The starting design is a 124-residue nanobody modelled against a largely helical face of MraZ, a transcriptional regulator from Beijerinckia indica subsp. indica.

Target: MDRFVSHFTNRLDAKGRVSIPASFRAVLARDGFEGLYVHPSIDAEAIDCGGHGLLREIDELLGRLSPYSEERDMFSTALLGTSEILKVDSEGRVVLTENVKTYAGIGSEVTFVGQGYKFQIWEPGRFRTHLEEARNRVRDLRKQLSSRPVAPDAQPPRPHGARE

Starting nanobody: QVQLVESGGGLVQPGGSLRLSCVASGFTSSEFIRRFMGWFRQAPGKEREGLSLITPGPDPVTSYSDSVKGRFTISRDNAKNTVYLQMNSLKPEDTAVYYCVAARGLFAILDGYWGQGTQVTVSS

A model of the two together, with the target as the first chain:
């Protein structure tokens, strides 16, 4: 499996080091990137992390900007200038920089969140709020689908297995 | 909930200087330091143009479009929830409405919170 999945919460030590979950280290090893590529998340107060897979997505994202735009260079400079390659030590730990900790609001604990080709680093409280917001959106979508008119004894099948 | 208020625009002669300010309300200082901030402008009859970005954190990165690089400087004062644009060597082509933008992520700045804008006019 070449995917980052699940979530894990680990503590920072006094030197700002945190262990990358063992299953995430296995994915990174198969990816083959030396170290850990990180940048501020594109649309959340979290840090995107990964290897070659994440770098390819960044290249694709930047490629969607107008190729002649001076704004493309401005955005590329900001993104790449806030990107870092963190050293992963022999025990699977990384040192979080002050910029990373400040942007993500990280104190004493870090939640690692798998998202397939990348994982994210979150402050645990922010991640909990993020999950609650995502669950509410799913619940609202189910209400919209359930409110469609149907014959009393003939229900069309839902796109996926229904819950509540 | 977030409001951005630009100030410091006005009429200036070519070669002159202006300093724009953008005060962000609705943030604590800890929230403000985590924002990407930027300056955009729109001249009459032209599309909106990005000028400069400044990234979050205690060691921010600044970036500029080629049209203003070397003449404009973005900076931030996180204690005052304020971002600045120092504009030097102004040209008539810099005449536009200047907008401050704040966002949680870099590309979210395209859909971020925008100020009302401040007019800058460069003419003799």
């Amino acid at each position: 499996m070449d995917r980052f999945v699940s979530h894990f919460t680990n503590r920072l030590d006094a030197k700002g080091r945190v262990s990358i979950p063992a299953s995430f280290r296995a994915v990174l090893a198969r990816d083959g990137f030396e170290g850990l590529y990180v940048h501020p998340s594109i649309d959340a107060e979290a840090i995107d992390c990964g290897g070659h897979g994440l770098l390819r997505e960044i290249d694709e994202l930047l490629g969607r900007l107008s190729p002649y735009s001076e704004e493309r260079d401005m955005f590329s400079t900001a993104l790449l200038g806030t990107s870092e390659i963190l050293k992963v030590d022999s025990e699977g730990r990384v040192v979080l920089t002050e910029n990373v900790k400040t942007y993500a609001g990280i104190g004493s604990e870090v939640t690692f969140v798998g998202q397939g080709y990348k994982f994210q680093i979150w402050e645990p409280g922010r991640f909990r709020t993020h999950l609650e917001e995502a669950r509410n959106r799913v619940r609202d979508l189910r209400k919209q689908l359930s409110s469609r008119p149907v014959a009393p004894d003939a229900q069309p099948p839902r796109p996926h297995g229904a819950r509540e | 909930q977030v409001q951005l208020v630009e100030s410091g625009g006005g009429l200036v002669q070519p070669g002159g200087s202006l300093r724009l300010s953008c005060v962000a309300s609705g943030f604590t200082s800890s929230e403000f330091i985590r924002r990407f901030m930027g300056w955009f402008r729109q001249a009459p009859g032209k599309e909106r143009e990005g000028l400069s970005l400044i990234t979050p954190g205690p060691d921010p990165v600044t970036s500029y479009s080629d049209s203003v690089k070397g003449r404009f400087t973005i900076s931030r004062d996180n204690a005052k929830n304020t971002v600045y644009l120092q504009m030097n060597s102004l040209k008539p082509e810099d005449t536009a409405v200047y907008y401050c933008v704040a966002a949680r992520g870099l590309f979210a700045i395209l859909d971020g919170y925008w100020g009302q804008g401040t007019q800058v006019t460069v003419s003799s």

Numbering runs sequentially along each chain, not by an antibody scheme. In the binder's CDR1, R34 and R35 form salt bridges with target E45. CDR2 stretches from target M74 and F75 across A78 and T82 to N99, T102 and Y103. In CDR3, L106 and F107 rest on a hydrophobic patch made of target I42, L61, L65, F75, A78 and L79.

All structures, and the effect of every sequence change, are computed predictions rather than measurements. Each candidate is compared with the template, the best design so far.

Problem: Classify R35->Q, in CDR1, as predicted to enhance affinity, reduce it, or be neutral.

Solution: Predicted to reduce it. The salt bridge to target E45 disappears, and glutamine finds no lasting partner. Binder R34 also slips off target T102 and Y103, suggesting that the charge pair helps position the loop. The starting design remains the template.

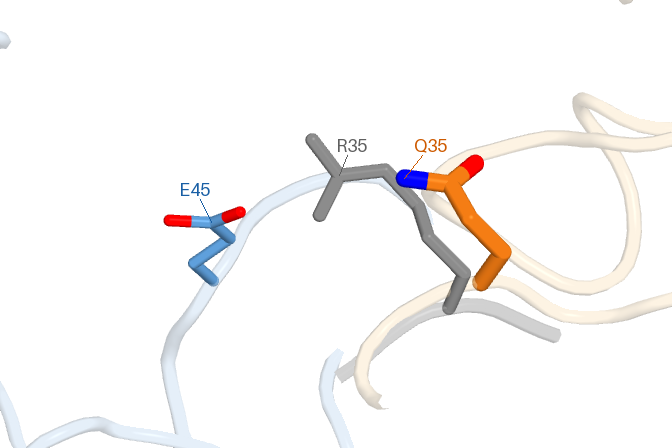
R35->Q beside target E45, with the old side chain gray, the new one orange and the target's residues blue. Dashes in these pictures mark polar contacts in a single prediction; only those that persist from model to model count as bonds in the text.

Problem: Sort T55->L, in CDR2, by expected binding: stronger, weaker, or no change.

Solution: Expected to be far weaker. Threonine fits against target A78 and T82, whereas the leucine candidate has no reliable placement. A longer side chain probably crowds this close approach.

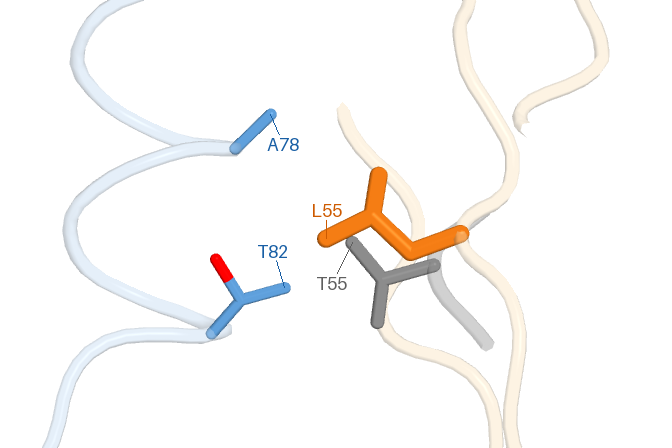
T55->L with target A78 and T82.

Problem: Is predicted binding impaired by T55->W?

Solution: Yes, severely. Threonine's fit against target A78 and T82 again gives way to an uncertain complex. Both replacements add bulk and remove a hydroxyl, so either change could be responsible.

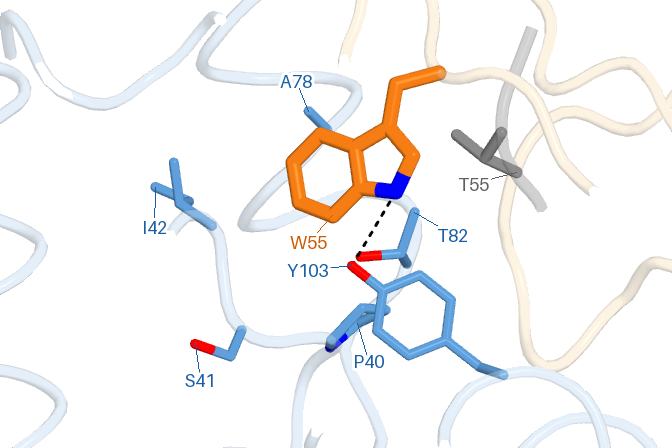
T55->W among target P40, I42, A78, T82 and Y103.

Problem: Classify the modelled effect of P56->I, in CDR2: affinity-enhancing, affinity-reducing, or neutral.

Solution: Strongly affinity-reducing in the model. Proline lies against target Y103, and with isoleucine no dependable pose emerges. Proline rings pack well on aromatics and restrain the backbone, and both properties may matter here.

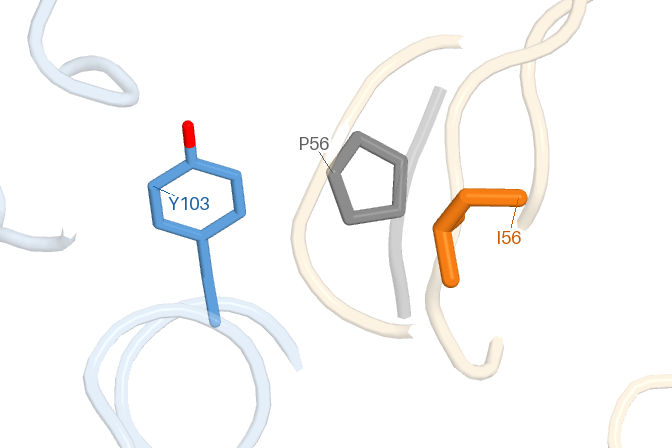
P56->I beside target Y103.

Problem: Does R34->H, in CDR1, belong with the predicted stronger, weaker, or unchanged binders?

Solution: Predicted much weaker. Arginine pairs with target E45 and touches T102, Y103 and the like-charged R126. The histidine candidate cannot be placed with confidence. Shorter and mostly uncharged, histidine probably supplies neither the reach nor the salt bridge.

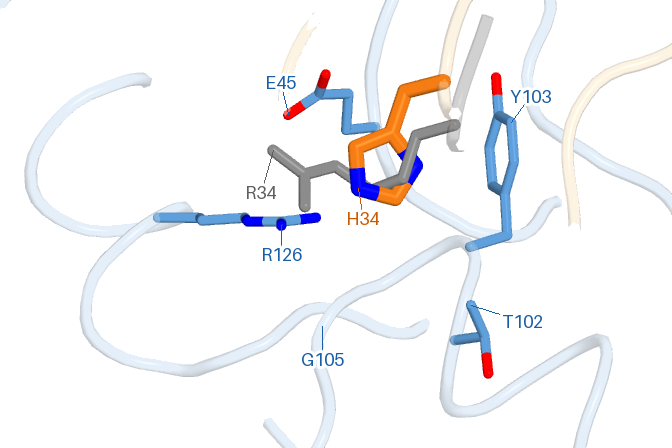
R34->H with target E45, T102, Y103 and R126.

Problem: Is binding expected to suffer from L53->D, in CDR2?

Solution: Yes, a large loss is expected. Leucine covers target M74 and F75, while aspartate leaves the binding mode unresolved. Burying a charge against these nonpolar side chains is likely to be costly.

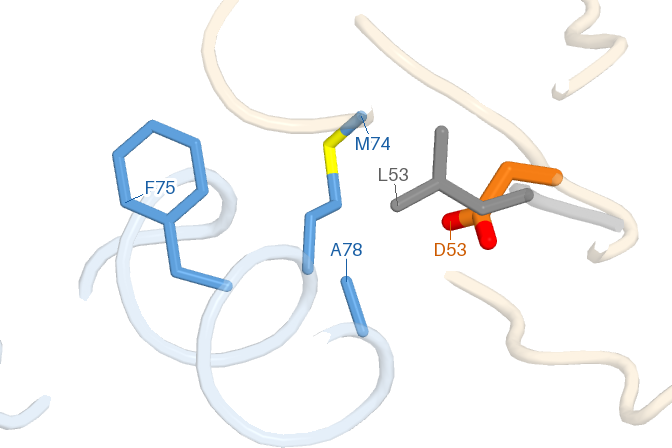
L53->D with target M74, F75 and A78.

Problem: Classify G105->N, in CDR3, as raising, lowering, or preserving predicted affinity.

Solution: It raises predicted affinity. Glycine only grazes target S41, I42, D43 and Y103. Asparagine settles against I42 and hydrogen-bonds to its backbone, plausibly anchoring CDR3 to this target loop. Packing shifts elsewhere too: binder F107 gains target L79, for example, and binder F36 trades target Y103 for T82. This candidate becomes the template.

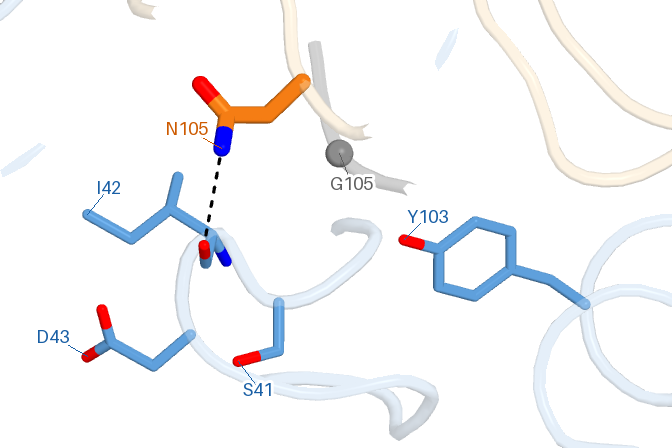
G105->N with target S41, I42, D43 and Y103.

Problem: Sort V61->I, in CDR2, by computed binding: stronger, weaker, or no change.

Solution: Essentially no computed change. Both side chains touch target G81, and the extra carbon finds no new partner. The template keeps valine.

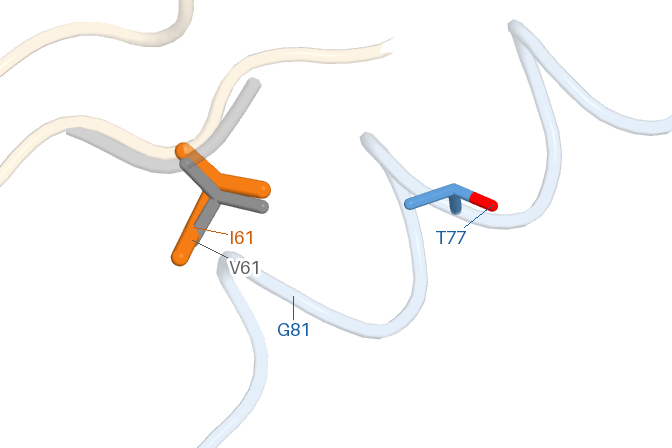
V61->I near target T77 and G81.

Problem: Does P56->V impair modelled binding?

Solution: Yes, greatly. Valine still meets target Y103, but binder P58 loses its packing on target N99 and T102, as does binder R34 on target E45. A new contact from binder F107 to target L62 does not compensate. Proline's contribution therefore seems to include shaping the loop.

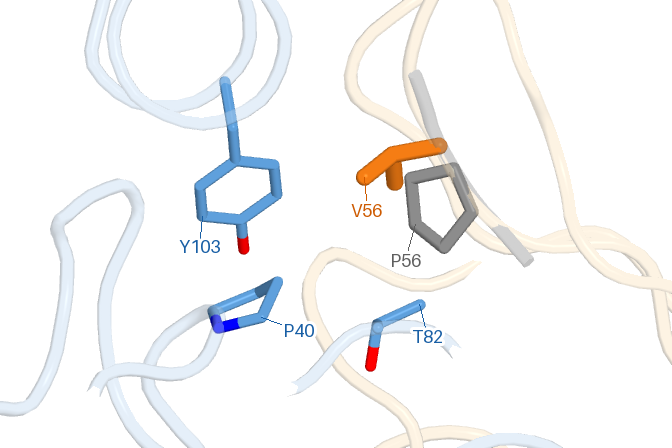
P56->V with target P40, T82 and Y103.

Problem: Is P58->V, in CDR2, predicted to be affinity-enhancing, affinity-reducing, or neutral?

Solution: Affinity-reducing, by prediction. Proline nestles against target E98, N99 and T102. With valine, that packing is replaced by a backbone hydrogen bond to N99, apparently a poor exchange.

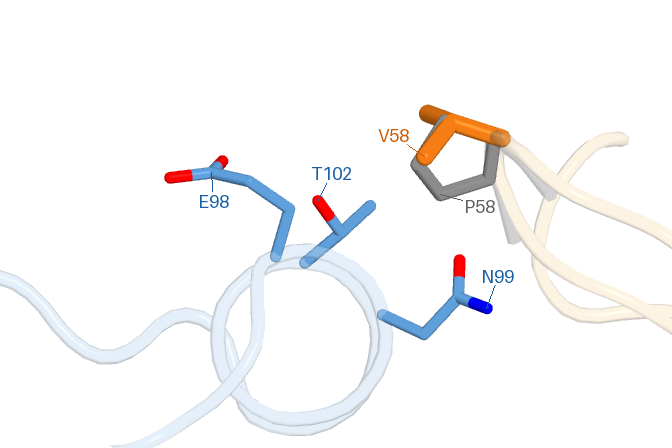
P58->V with target E98, N99 and T102.

Problem: Place A103->G, in CDR3, in a predicted bin: stronger binder, weaker binder, or no change.

Solution: No appreciable change is predicted. Neither residue makes lasting contact with the target. Binder R34, F36 and L53 shift their contacts, with gains and losses that appear to cancel. The template keeps alanine.

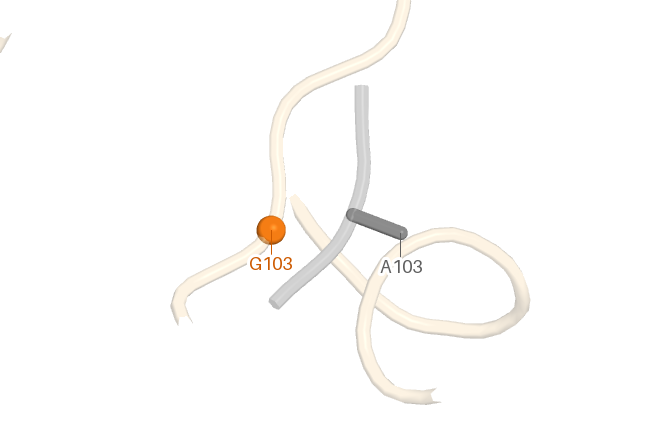
A103->G, with no target residue near enough to be drawn.

Problem: Is predicted binding harmed by P56->L?

Solution: Yes, badly. Where proline holds a contact with target Y103, leucine yields no trustworthy pose. Together with isoleucine and valine, it suggests that hydrophobicity cannot substitute for proline's ring.

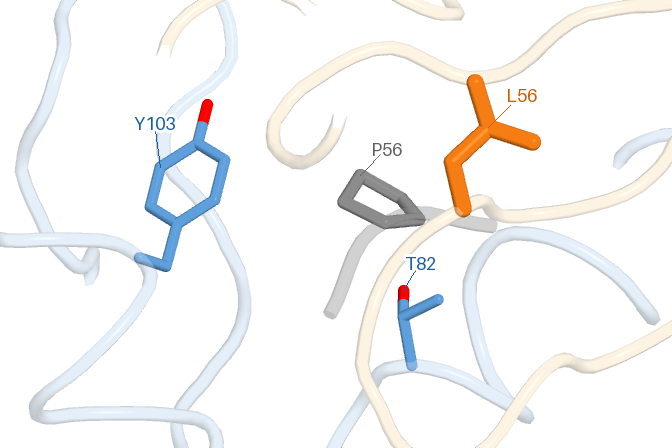
P56->L beside target T82 and Y103.

Problem: Classify P58->Q by expected affinity: enhanced, reduced, or unchanged.

Solution: Expected affinity is reduced. Glutamine gives up proline's contacts with target E98, N99 and T102 and forms no steady ones of its own. As with valine, the lost fit against this helix is the likely cost.

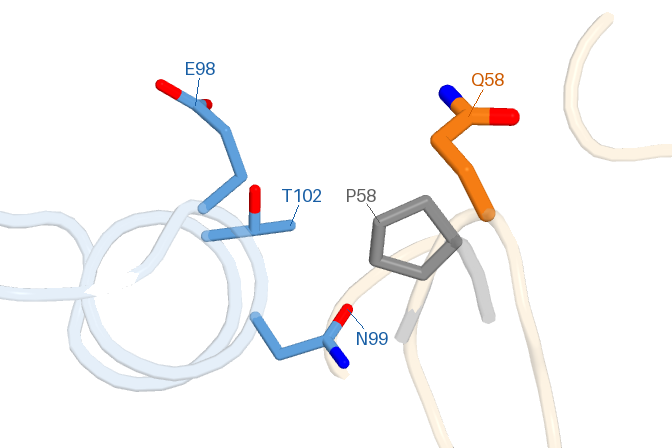
P58->Q with target E98, N99 and T102.

Problem: Sort L106->I, in CDR3, by modelled binding: stronger, weaker, or no change.

Solution: Stronger in the model. Isoleucine keeps target F75 and L79 and exchanges A78 for L65. Meanwhile binder F36 picks up target A78, and binder F107 reaches target R64. Leucine and isoleucine are the same size, so branching nearer the backbone probably suits this patch better. The replacement joins N105 in the template.

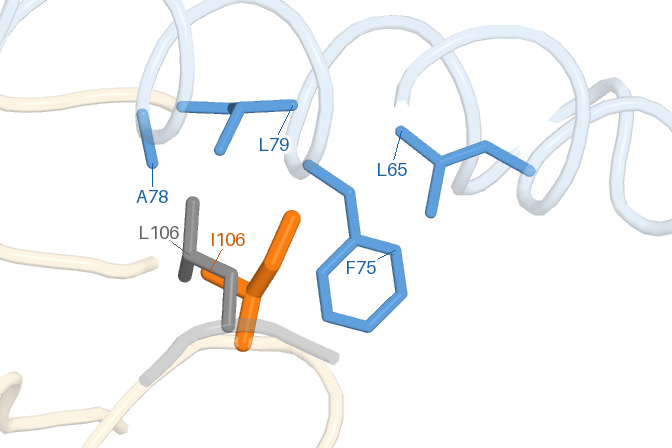
L106->I among target L65, F75, A78 and L79.

Problem: Is computed binding impaired by L53->F?

Solution: Yes, sharply. Phenylalanine touches target M74, F75 and A78 just as leucine does, although binder I106 loses target L79. The contacts hardly explain so large a drop; the rigid ring may disturb the neighbouring fit.

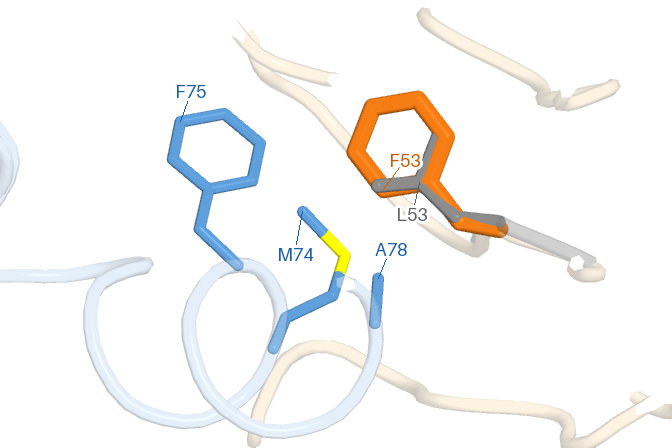
L53->F with target M74, F75 and A78.

Problem: Classify F107->Y, in CDR3, as enhancing, reducing, or neutral for predicted affinity.

Solution: It reduces predicted affinity. Tyrosine retains target I42, L61, L65 and L79 and adds a hydrogen bond to the L61 backbone. However, it loses target R64, and binder I106 loses target L65. The bond may not repay the cost of fitting a hydroxyl into an oily site.

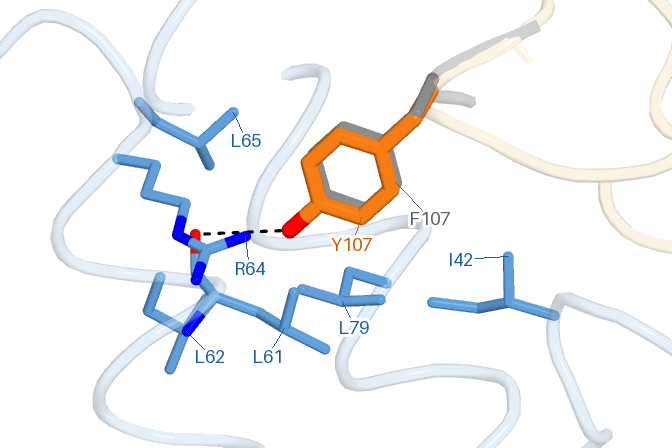
F107->Y among target I42, L61, R64, L65 and L79.

Problem: Is I106->W expected to give a stronger binder, a weaker binder, or no change?

Solution: A far weaker binder is expected. Tryptophan keeps isoleucine's partners, target L65, F75 and L79, but binder F107 loses target L65 and L79, and binder F36 loses target A78. The large ring seems to displace its neighbours, and the template keeps isoleucine.

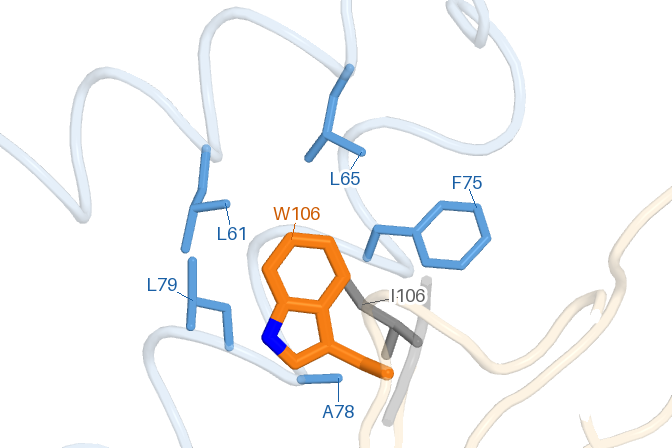
I106->W among target L61, L65, F75, A78 and L79.

The best design overall carries G105->N and L106->I. It has a confidently modelled interface and is predicted to bind far better than the starting nanobody.

Final nanobody: QVQLVESGGGLVQPGGSLRLSCVASGFTSSEFIRRFMGWFRQAPGKEREGLSLITPGPDPVTSYSDSVKGRFTISRDNAKNTVYLQMNSLKPEDTAVYYCVAARNIFAILDGYWGQGTQVTVSS

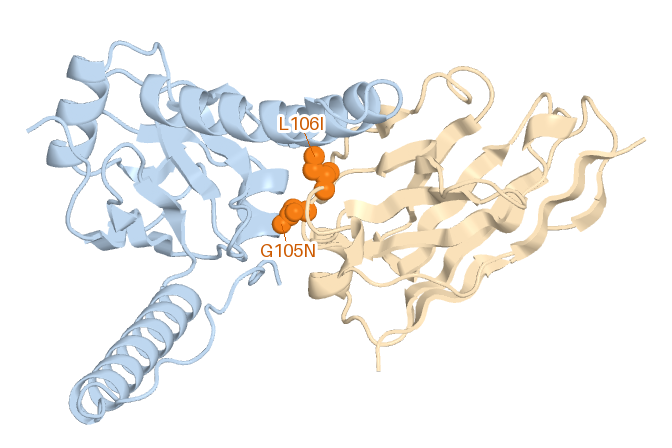
The final complex, with the target pale blue, the binder pale orange and the side chains that differ from the start as orange spheres.

For this target, the predictions favor closely fitted nonpolar side chains on the hydrophobic patch: leucine at binder position 53, isoleucine at 106 and phenylalanine at 107. Beside the patch, they favor asparagine at 105, bonded to the backbone of target I42, and arginines at 34 and 35, paired with target E45. CDR2 fares best with a compact threonine at 55 and prolines at 56 and 58, the prolines lying against the target helix that bears E98 through Y103.

Binder positions 61 and 103 tolerate the small replacements tried, without predicted gain. The predictions argue against removing either arginine or either proline, adding bulk at 53, 55 or 106, and placing a negative charge at 53 or a hydroxyl at 107.